Fitting a nanobody to the strands of an FxLYD domain

How does a binder grip a surface where small side chains such as alanine, valine and threonine lie among charged aspartates and arginines? It has to cover the nonpolar patches while leaving the polar groups either a partner or access to water. That is the problem posed by the strands and neighbouring loops of our target, an FxLYD domain-containing protein from Streptomycetaceae.

The target sequence is: MTAGAADSGGRIPVDVTATNHGSDTADFTVAVDFQDASGNLLDATVASVDQVGAGQSKTVTVHSNRSLSGTVSVQVASALRH

The starting nanobody is: QVQLVETGGGLVQAGGSLRLSCAASGRTSIIEIMAWFRQAPGTEREFVALILDFGHALYADSVKGRFVISRDNDKNMAYLQMNSLKSEDTAIYYCGAAGLDKEGSLLEADYYDYWGQGTQVTVSS

The two are predicted to dock like this:
Amino acid sequence: MTAGAADSGGRIPVDVTATNHGSDTADFTVAVDFQDASGNLLDATVASVDQVGAGQSKTVTVHSNRSLSGTVSVQVASALRH
Amino acid sequence: QVQLVETGGGLVQAGGSLRLSCAASGRTSIIEIMAWFRQAPGTEREFVALILDFGHALYADSVKGRFVISRDNDKNMAYLQMNSLKSEDTAIYYCGAAGLDKEGSLLEADYYDYWGQGTQVTVSS
Repeated sequence: MTAGAADSGGRIPVDVTATNHGSDTADFTVAVDFQDASGNLLDATVASVDQVGAGQSKTVTVHSNRSLSGTVSVQVASALRH
Repeated sequence: QVQLVETGGGLVQAGGSLRLSCAASGRTSIIEIMAWFRQAPGTEREFVALILDFGHALYADSVKGRFVISRDNDKNMAYLQMNSLKSEDTAIYYCGAAGLDKEGSLLEADYYDYWGQGTQVTVSS
């Protein structure tokens, strides 16, 4: 995943890439957590990366749903779904 | 068509512990996230903790290190272990649930489609 600079509304864009190492087309759910420099939770959202073919990668862009300012770090966690 | 029922609330002294349970019934296959919110008199519901069906958990700053959320997907249960309780933890605790097929902040009460009736937690000094 790649986090961009805040947009004009203060929302942080994140490019989320899911890679399917399996043998069947799959859907992925990715949790995206936004934290300040102290590790305090500022926002969290979910990205769905659907219909990723076997051996393929697919990228979607999600944004924070809150306006965030200052130093923001982004963490991701993902799960495979069928 | 999802019902949520909270149990485990009560009166406890500061420094004590409680464990809350949330039982889901009905069309539980649509539940992908469960969360605990709390509401003290004169305030809005505030986020406490959430857990996704694959085990990813997040906590509000005020409870981090003291509360642990968990879930048992086979039993459609979520739990909130509350340790080192403080008087400011006094509130009605609500279990919320939703699917992840929509956009929005997971920290906002408006994200959650299903709610239990709430269970009172009172922490005395």

Residues are numbered sequentially along each chain, without an antibody numbering scheme. Every structure here, and every verdict on whether a mutation helps, harms or preserves binding, is computed rather than measured.

In the starting model, the binder's CDR2 loop meets target D33, L41, A77 and A79, while its framework touches G39 through L41. Its CDR3 loop follows the target strand from D43 to V46 and reaches N65 and R66. Each mutant is made from the running best and compared with it.

What happens with L52Y, in CDR2? The predicted effect is positive, and this mutant becomes the running best. Leucine only grazes target A31, whereas tyrosine rests against it. An alanine leaves room above the strand, and the longer aromatic side chain probably fills that room better.

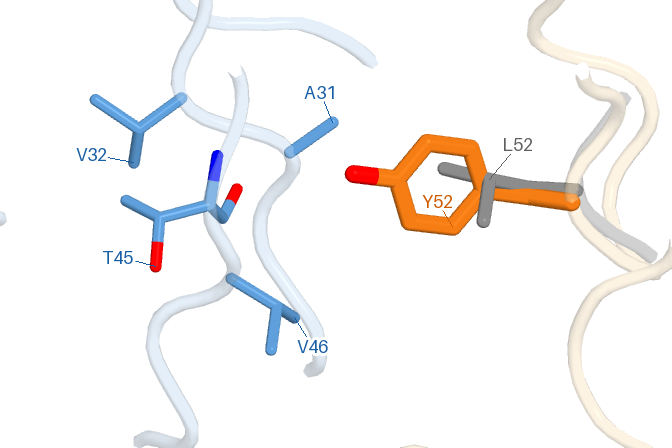
L52Y is shown near target A31, V32, T45 and V46, with the old side chain gray, the new one orange and the target's residues blue. Throughout, dashed lines are the polar contacts of just the one model drawn; the text goes by what most predictions agree on, which may be fewer bonds.

What about H56Y in CDR2 together with L100Y and E108D in CDR3? Their joint predicted effect is positive, so all three are carried forward. Y56 keeps histidine's hydrogen bond to target D33 and its contact with A77, and adds A31. Y100 covers target T29 as well as V46, while D108 preserves the salt bridge to target R66. Elsewhere, binder Y52 gains contact with target V46, and binder S105 with target R66. Broader coverage may help, but this mutant cannot assign credit to any one mutation.

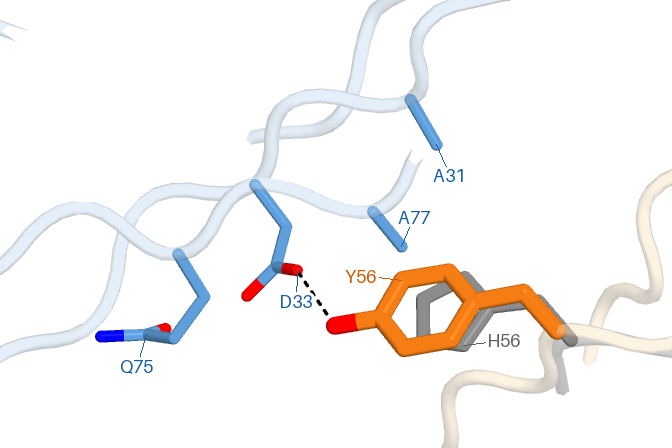
H56Y is shown with target A31, D33, Q75 and A77.

How does L58N, in CDR2, fare? Its predicted effect is strongly negative, and leucine stays. Leucine lies against target D33 and L41, but asparagine retains only L41. Although binder Y56 now leans on target D33, binder F47 and F54 lose target L41 and A77, respectively. A polar amide seems a poor substitute for hydrocarbon beside the target's leucine.

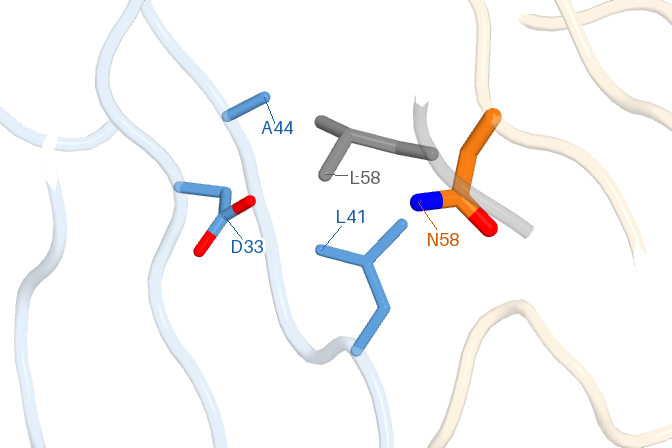
L58N appears beside target D33, L41 and A44.

Suppose we swap isomers in CDR3, with L106I? The prediction is negative. L106 touches target A44 and T45, and its backbone hydrogen bonds to the backbone of A44. Isoleucine keeps only the packing against A44. Branching closer to the main chain plausibly makes it harder for the loop to lie along this strand.

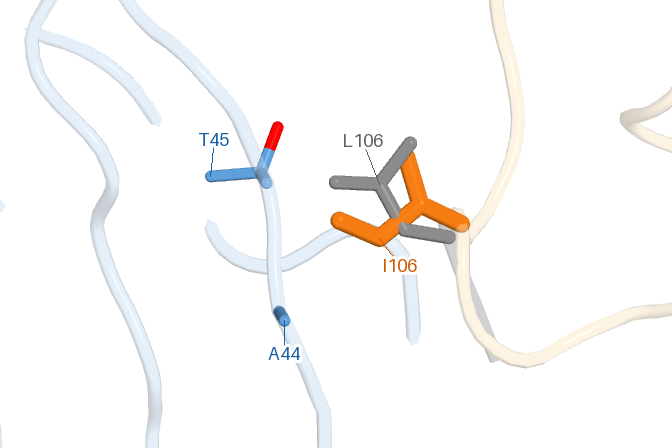
L106I is drawn with target A44 and T45.

One residue earlier, what does S105W do? It has a large negative predicted effect. Serine hydrogen bonds to target D43 and touches R66, while tryptophan instead bonds to target D36 and touches N40. Binder L107 also loses target R66, and binder D108 loses its salt bridge. The bulky ring apparently finds new partners at its neighbours' expense.

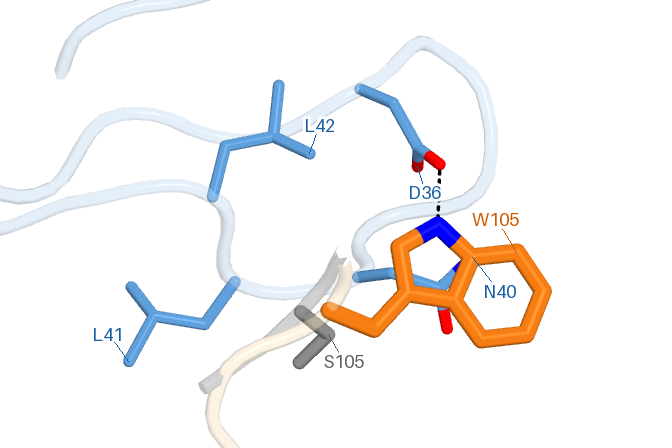
S105W is shown near target D36, N40, L41 and L42, with the old binder laid onto the new pose.

What follows from Y59F, which removes a hydroxyl in CDR2? The predicted effect is neutral, and the running best keeps tyrosine. Either ring only brushes target L41, so the hydroxyl appears to contribute little to the interface.

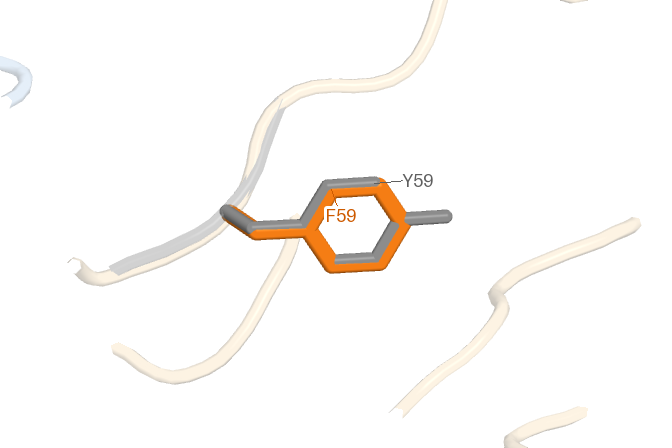
Y59F is shown with no target residue close enough to draw.

And S105M, which puts a flexible side chain into CDR3? Here the predicted effect is negative. Methionine touches target N40 in place of serine's contacts with D43 and R66, and the binder sits differently on the target. Both replacements at this position are larger and give up the bond to D43, suggesting that a small hydrogen bond donor suits it.

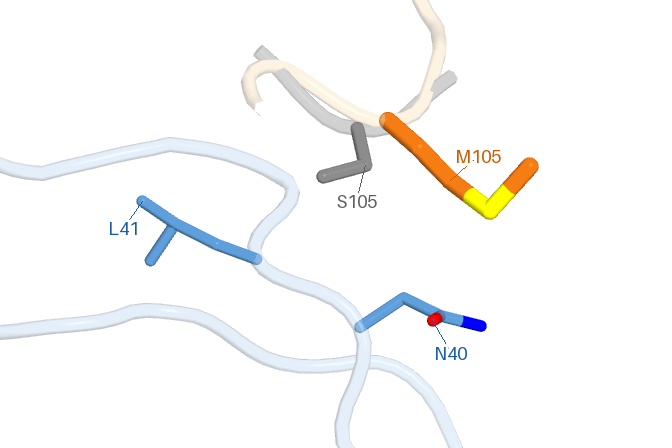
S105M appears near target N40 and L41, with the old binder superimposed on the new pose.

Where does L106T, in CDR3, leave us? The predicted effect is negative. Threonine preserves the backbone hydrogen bond to target A44 but loses the packing against A44 and T45. Binder Y52 also loses a hydrogen bond it has been making to the target's T45 backbone, and binder Y56 and S105 lose target A31 and R66, respectively. The backbone bond alone thus seems insufficient. Like isoleucine, threonine branches next to the main chain, which may spoil the fit.

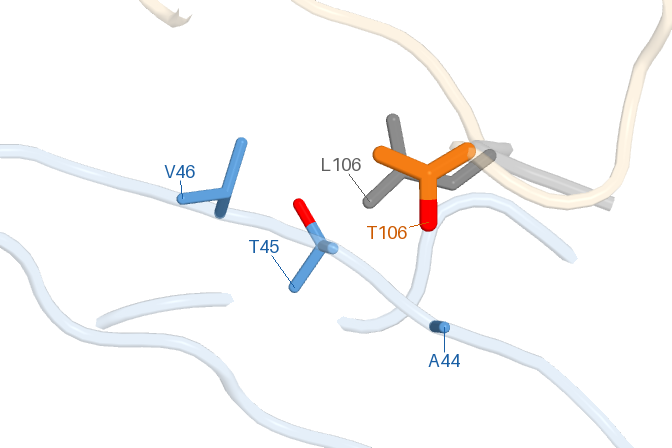
L106T is shown alongside target A44, T45 and V46.

What if L107R introduces a charge into CDR3? The predicted effect is sharply negative. Leucine nestles among target L41, D43, A44 and R66, whereas the mutant cannot be placed reliably on the target. With no trustworthy new contacts to inspect, we can only infer that a long, charged side chain fits leucine's space poorly.

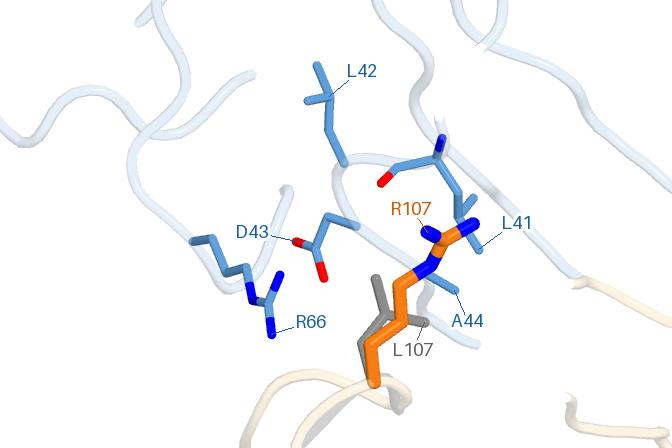
L107R is laid onto the earlier design's pose, beside target L41, L42, D43, A44 and R66.

How does the same loop respond to G104S? Predicted binding is essentially unchanged, and glycine stays. Both residues hydrogen bond to target N65 through their backbone, which requires no particular side chain. Binder S105 gains a hydrogen bond to target R66, and binder L106 touches target V46, yet these additions bring no clear benefit.

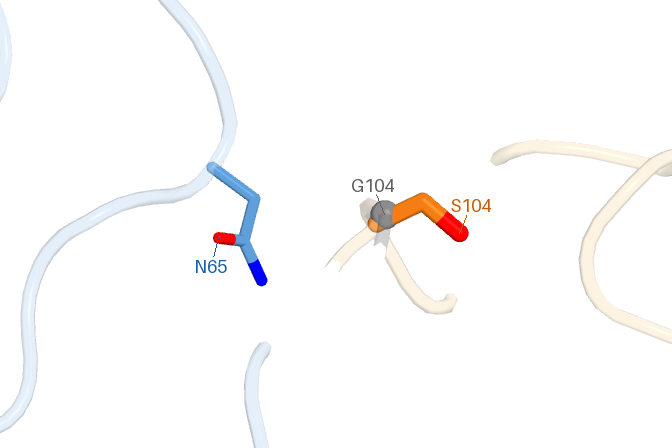
G104S is drawn with target N65.

Back in CDR2, what comes of F54I? The predicted effect is positive, giving a new running best. Phenylalanine contacts target T29, A77, S78 and A79, and isoleucine keeps all but A77. Meanwhile, binder E32 in CDR1 gains a salt bridge to target R81, and binder D53 gains packing and a hydrogen bond with target T29. The smaller side chain may let these neighbours settle closer.

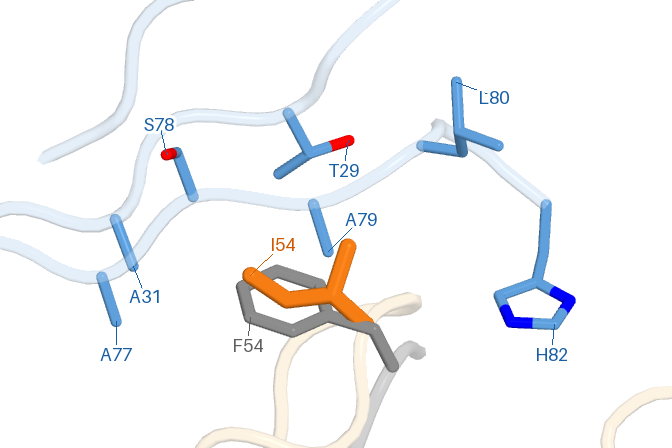
F54I is shown among target T29, A31, A77, S78, A79, L80 and H82.

What would you expect from Y100T, in CDR3? The prediction comes out negative. Tyrosine spans target T29 and V46, while threonine scarcely reaches S48. Binder I33 and L106 pick up target V46, but binder L107 loses target A44, and binder D53 trades its hydrogen bond to the target's H82 backbone for a salt bridge with R81. These adjustments apparently cannot replace the ring's coverage.

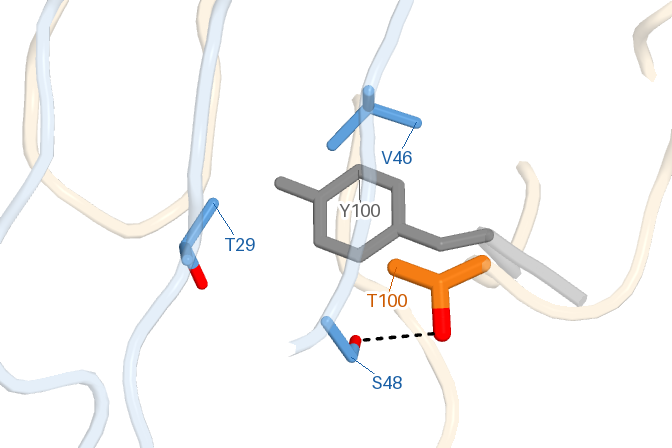
Y100T appears with target T29, V46 and S48.

How about combining Y52F in CDR2 with Y100A and L107S in CDR3? Together they have a strongly negative predicted effect, and no dependable binding pose emerges. The mutations remove the hydroxyl available to the target's T45 backbone, the ring over T29 and V46, and the leucine between L41 and R66. Any of these losses could matter, so we cannot judge Y52F separately.

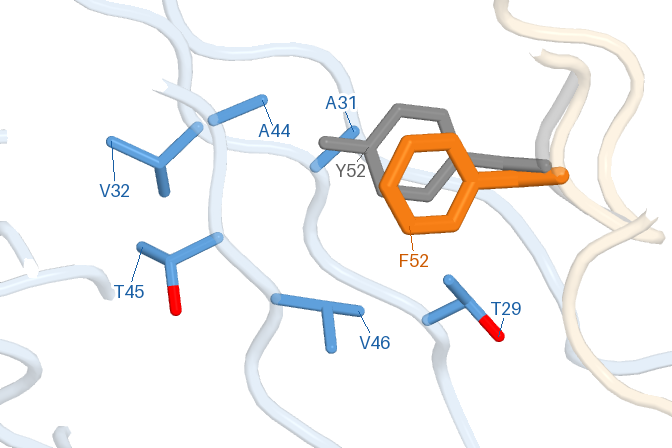
Y52F is shown near target A31, T45 and V46, with the mutant laid onto the earlier design's pose.

What does an aromatic ring do in CDR3, with L107W? The predicted effect is heavily negative. Leucine's contacts with target L41, D43, A44 and R66 give way to a model with no reliable placement. Tryptophan is largely nonpolar but much bulkier, which suggests that hydrophobicity alone does not satisfy this position.

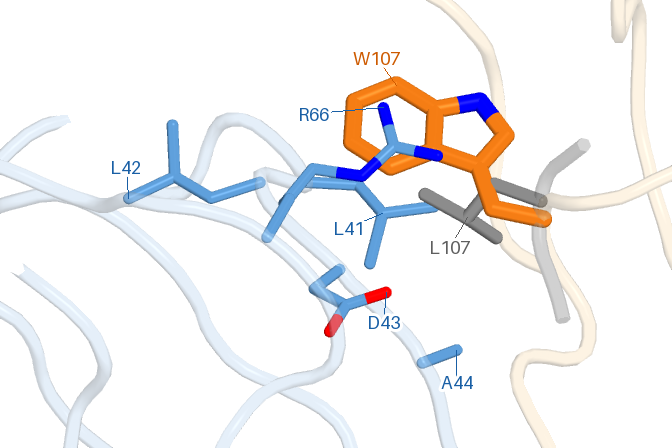
L107W is drawn with target L41, L42, D43, A44 and R66.

What if D53I and L58Q in CDR2 accompany G104R in CDR3? A large negative effect is predicted. I53 touches target T29 and R81 but lacks aspartate's hydrogen bonds to T29 and the H82 backbone. Q58 retains target D33 and L41 and adds a hydrogen bond to D33, while R104 keeps the backbone bond to target N65. Binder L107 loses target A44. The missing hydrogen bonds or the added polarity beside L41 could be responsible, but the causes remain entangled.

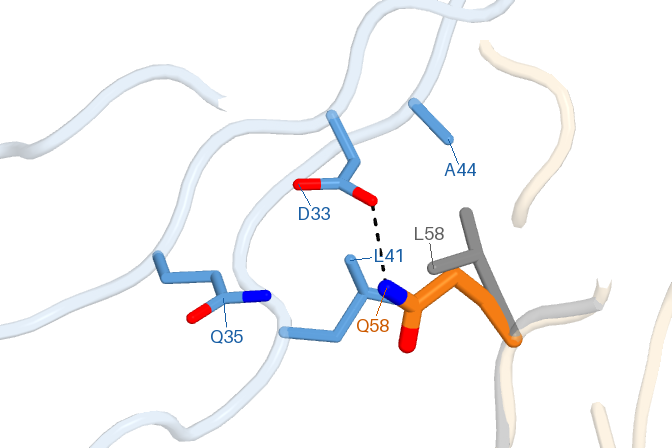
L58Q is shown beside target D33, Q35, L41 and A44.

What is the effect of D53N, which removes a charge from CDR2? It is predicted to be negative. Asparagine still hydrogen bonds to target T29, but loses the packing there and the bond to the H82 backbone. Isoleucine also lacks that bond, so a carboxylate, with two accepting oxygens, may be better at linking these parts of the target.

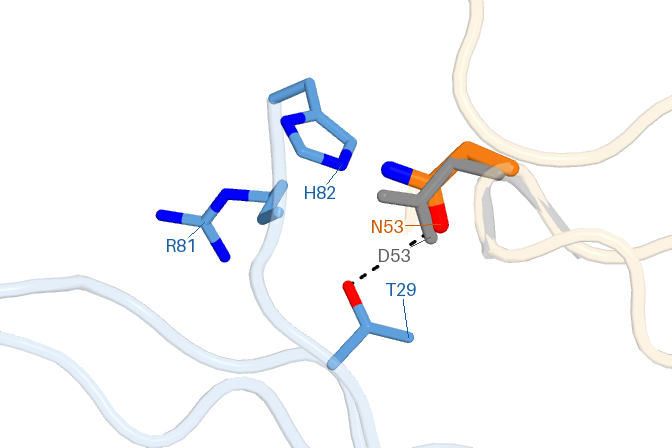
D53N appears with target T29, R81 and H82.

How does L107M, a swap between similarly sized residues in CDR3, turn out? The predicted effect is strongly negative. Methionine keeps target L41, D43 and R66 but exchanges A44 for L42. Across the interface, binder D53 loses its hold on target T29 and H82. Taken with the other replacements here, this suggests that leucine's particular shape helps seat the whole binder.

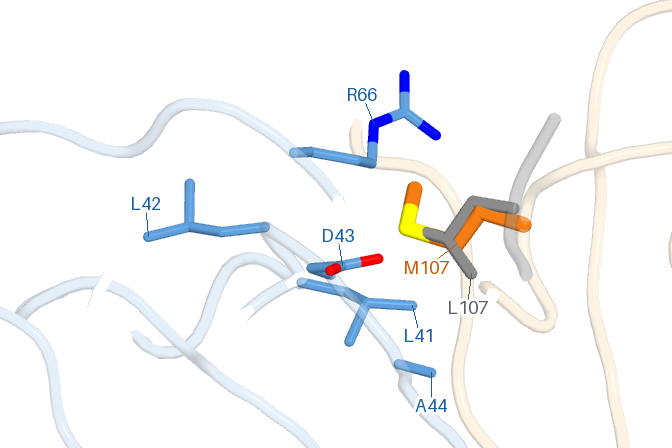
L107M is shown among target L41, L42, D43, A44 and R66.

And what of D108E, which restores a starting residue in CDR3? Its predicted effect is negative by a wide margin, so aspartate stays. Either acid forms the salt bridge to target R66, but with glutamate, binder S105 loses its packing against R66 and binder D61 loses its hydrogen bond to the target's L41 backbone. The extra methylene may shift the binder, although these contacts do not fully explain so large an effect.

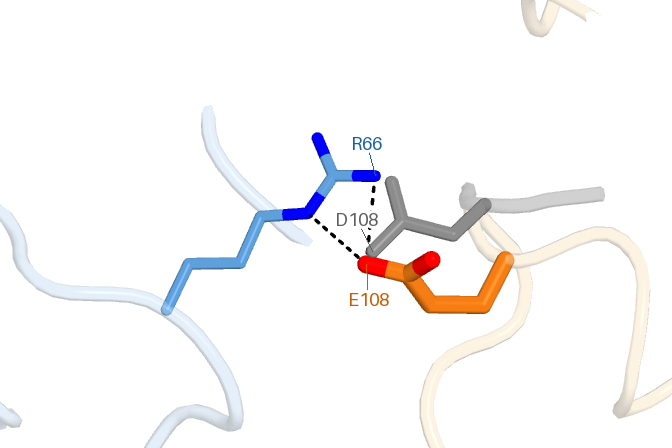
D108E is drawn with target R66.

The best design overall carries L52Y, F54I, H56Y, L100Y and E108D. Relative to the start, their combined predicted effect is strongly positive, and the interface is modelled with confidence.

Its sequence is: QVQLVETGGGLVQAGGSLRLSCAASGRTSIIEIMAWFRQAPGTEREFVALIYDIGYALYADSVKGRFVISRDNDKNMAYLQMNSLKSEDTAIYYCGAAGYDKEGSLLDADYYDYWGQGTQVTVSS

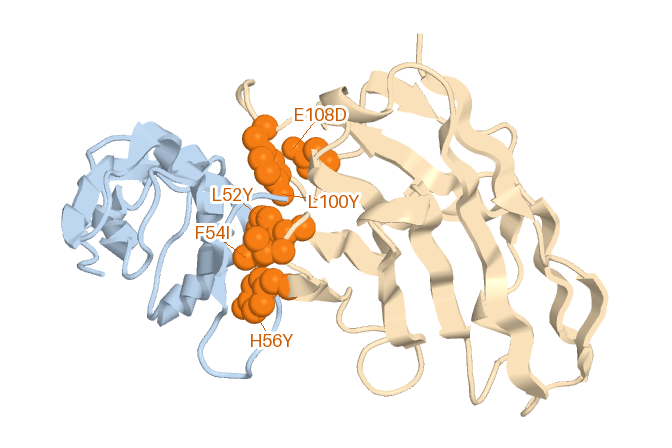
The whole final complex shows the target in pale blue and the binder in pale orange, with side chains that differ from the start as orange spheres.

So what does this target want from a binder? In CDR3, the predictions favor a closely fitted stretch: small, polar S105 at target D43, L106 along target A44 and T45, L107 between target L41 and R66, and the short acid D108 paired with R66. Over the small side chains of the target's strands, they favor broad rings, as in binder Y52 and Y100. Binder Y56 fits that pattern, though it is never tested alone.

In CDR2, the predictions also favor compact, nonpolar I54, a carboxylate at position 53 facing target T29 and H82, and L58 against target L41. Binder E32 adds a salt bridge to target R81, and the framework holds target G39 through L41. Binder positions 59 and 104 tolerate the modest changes tried singly. The changes to avoid, by these predictions, are bulk at binder position 105, branching next to the backbone at 106, a longer acid at 108, a small residue at 100, an amide at 53 or 58, and above all the replacement of L107.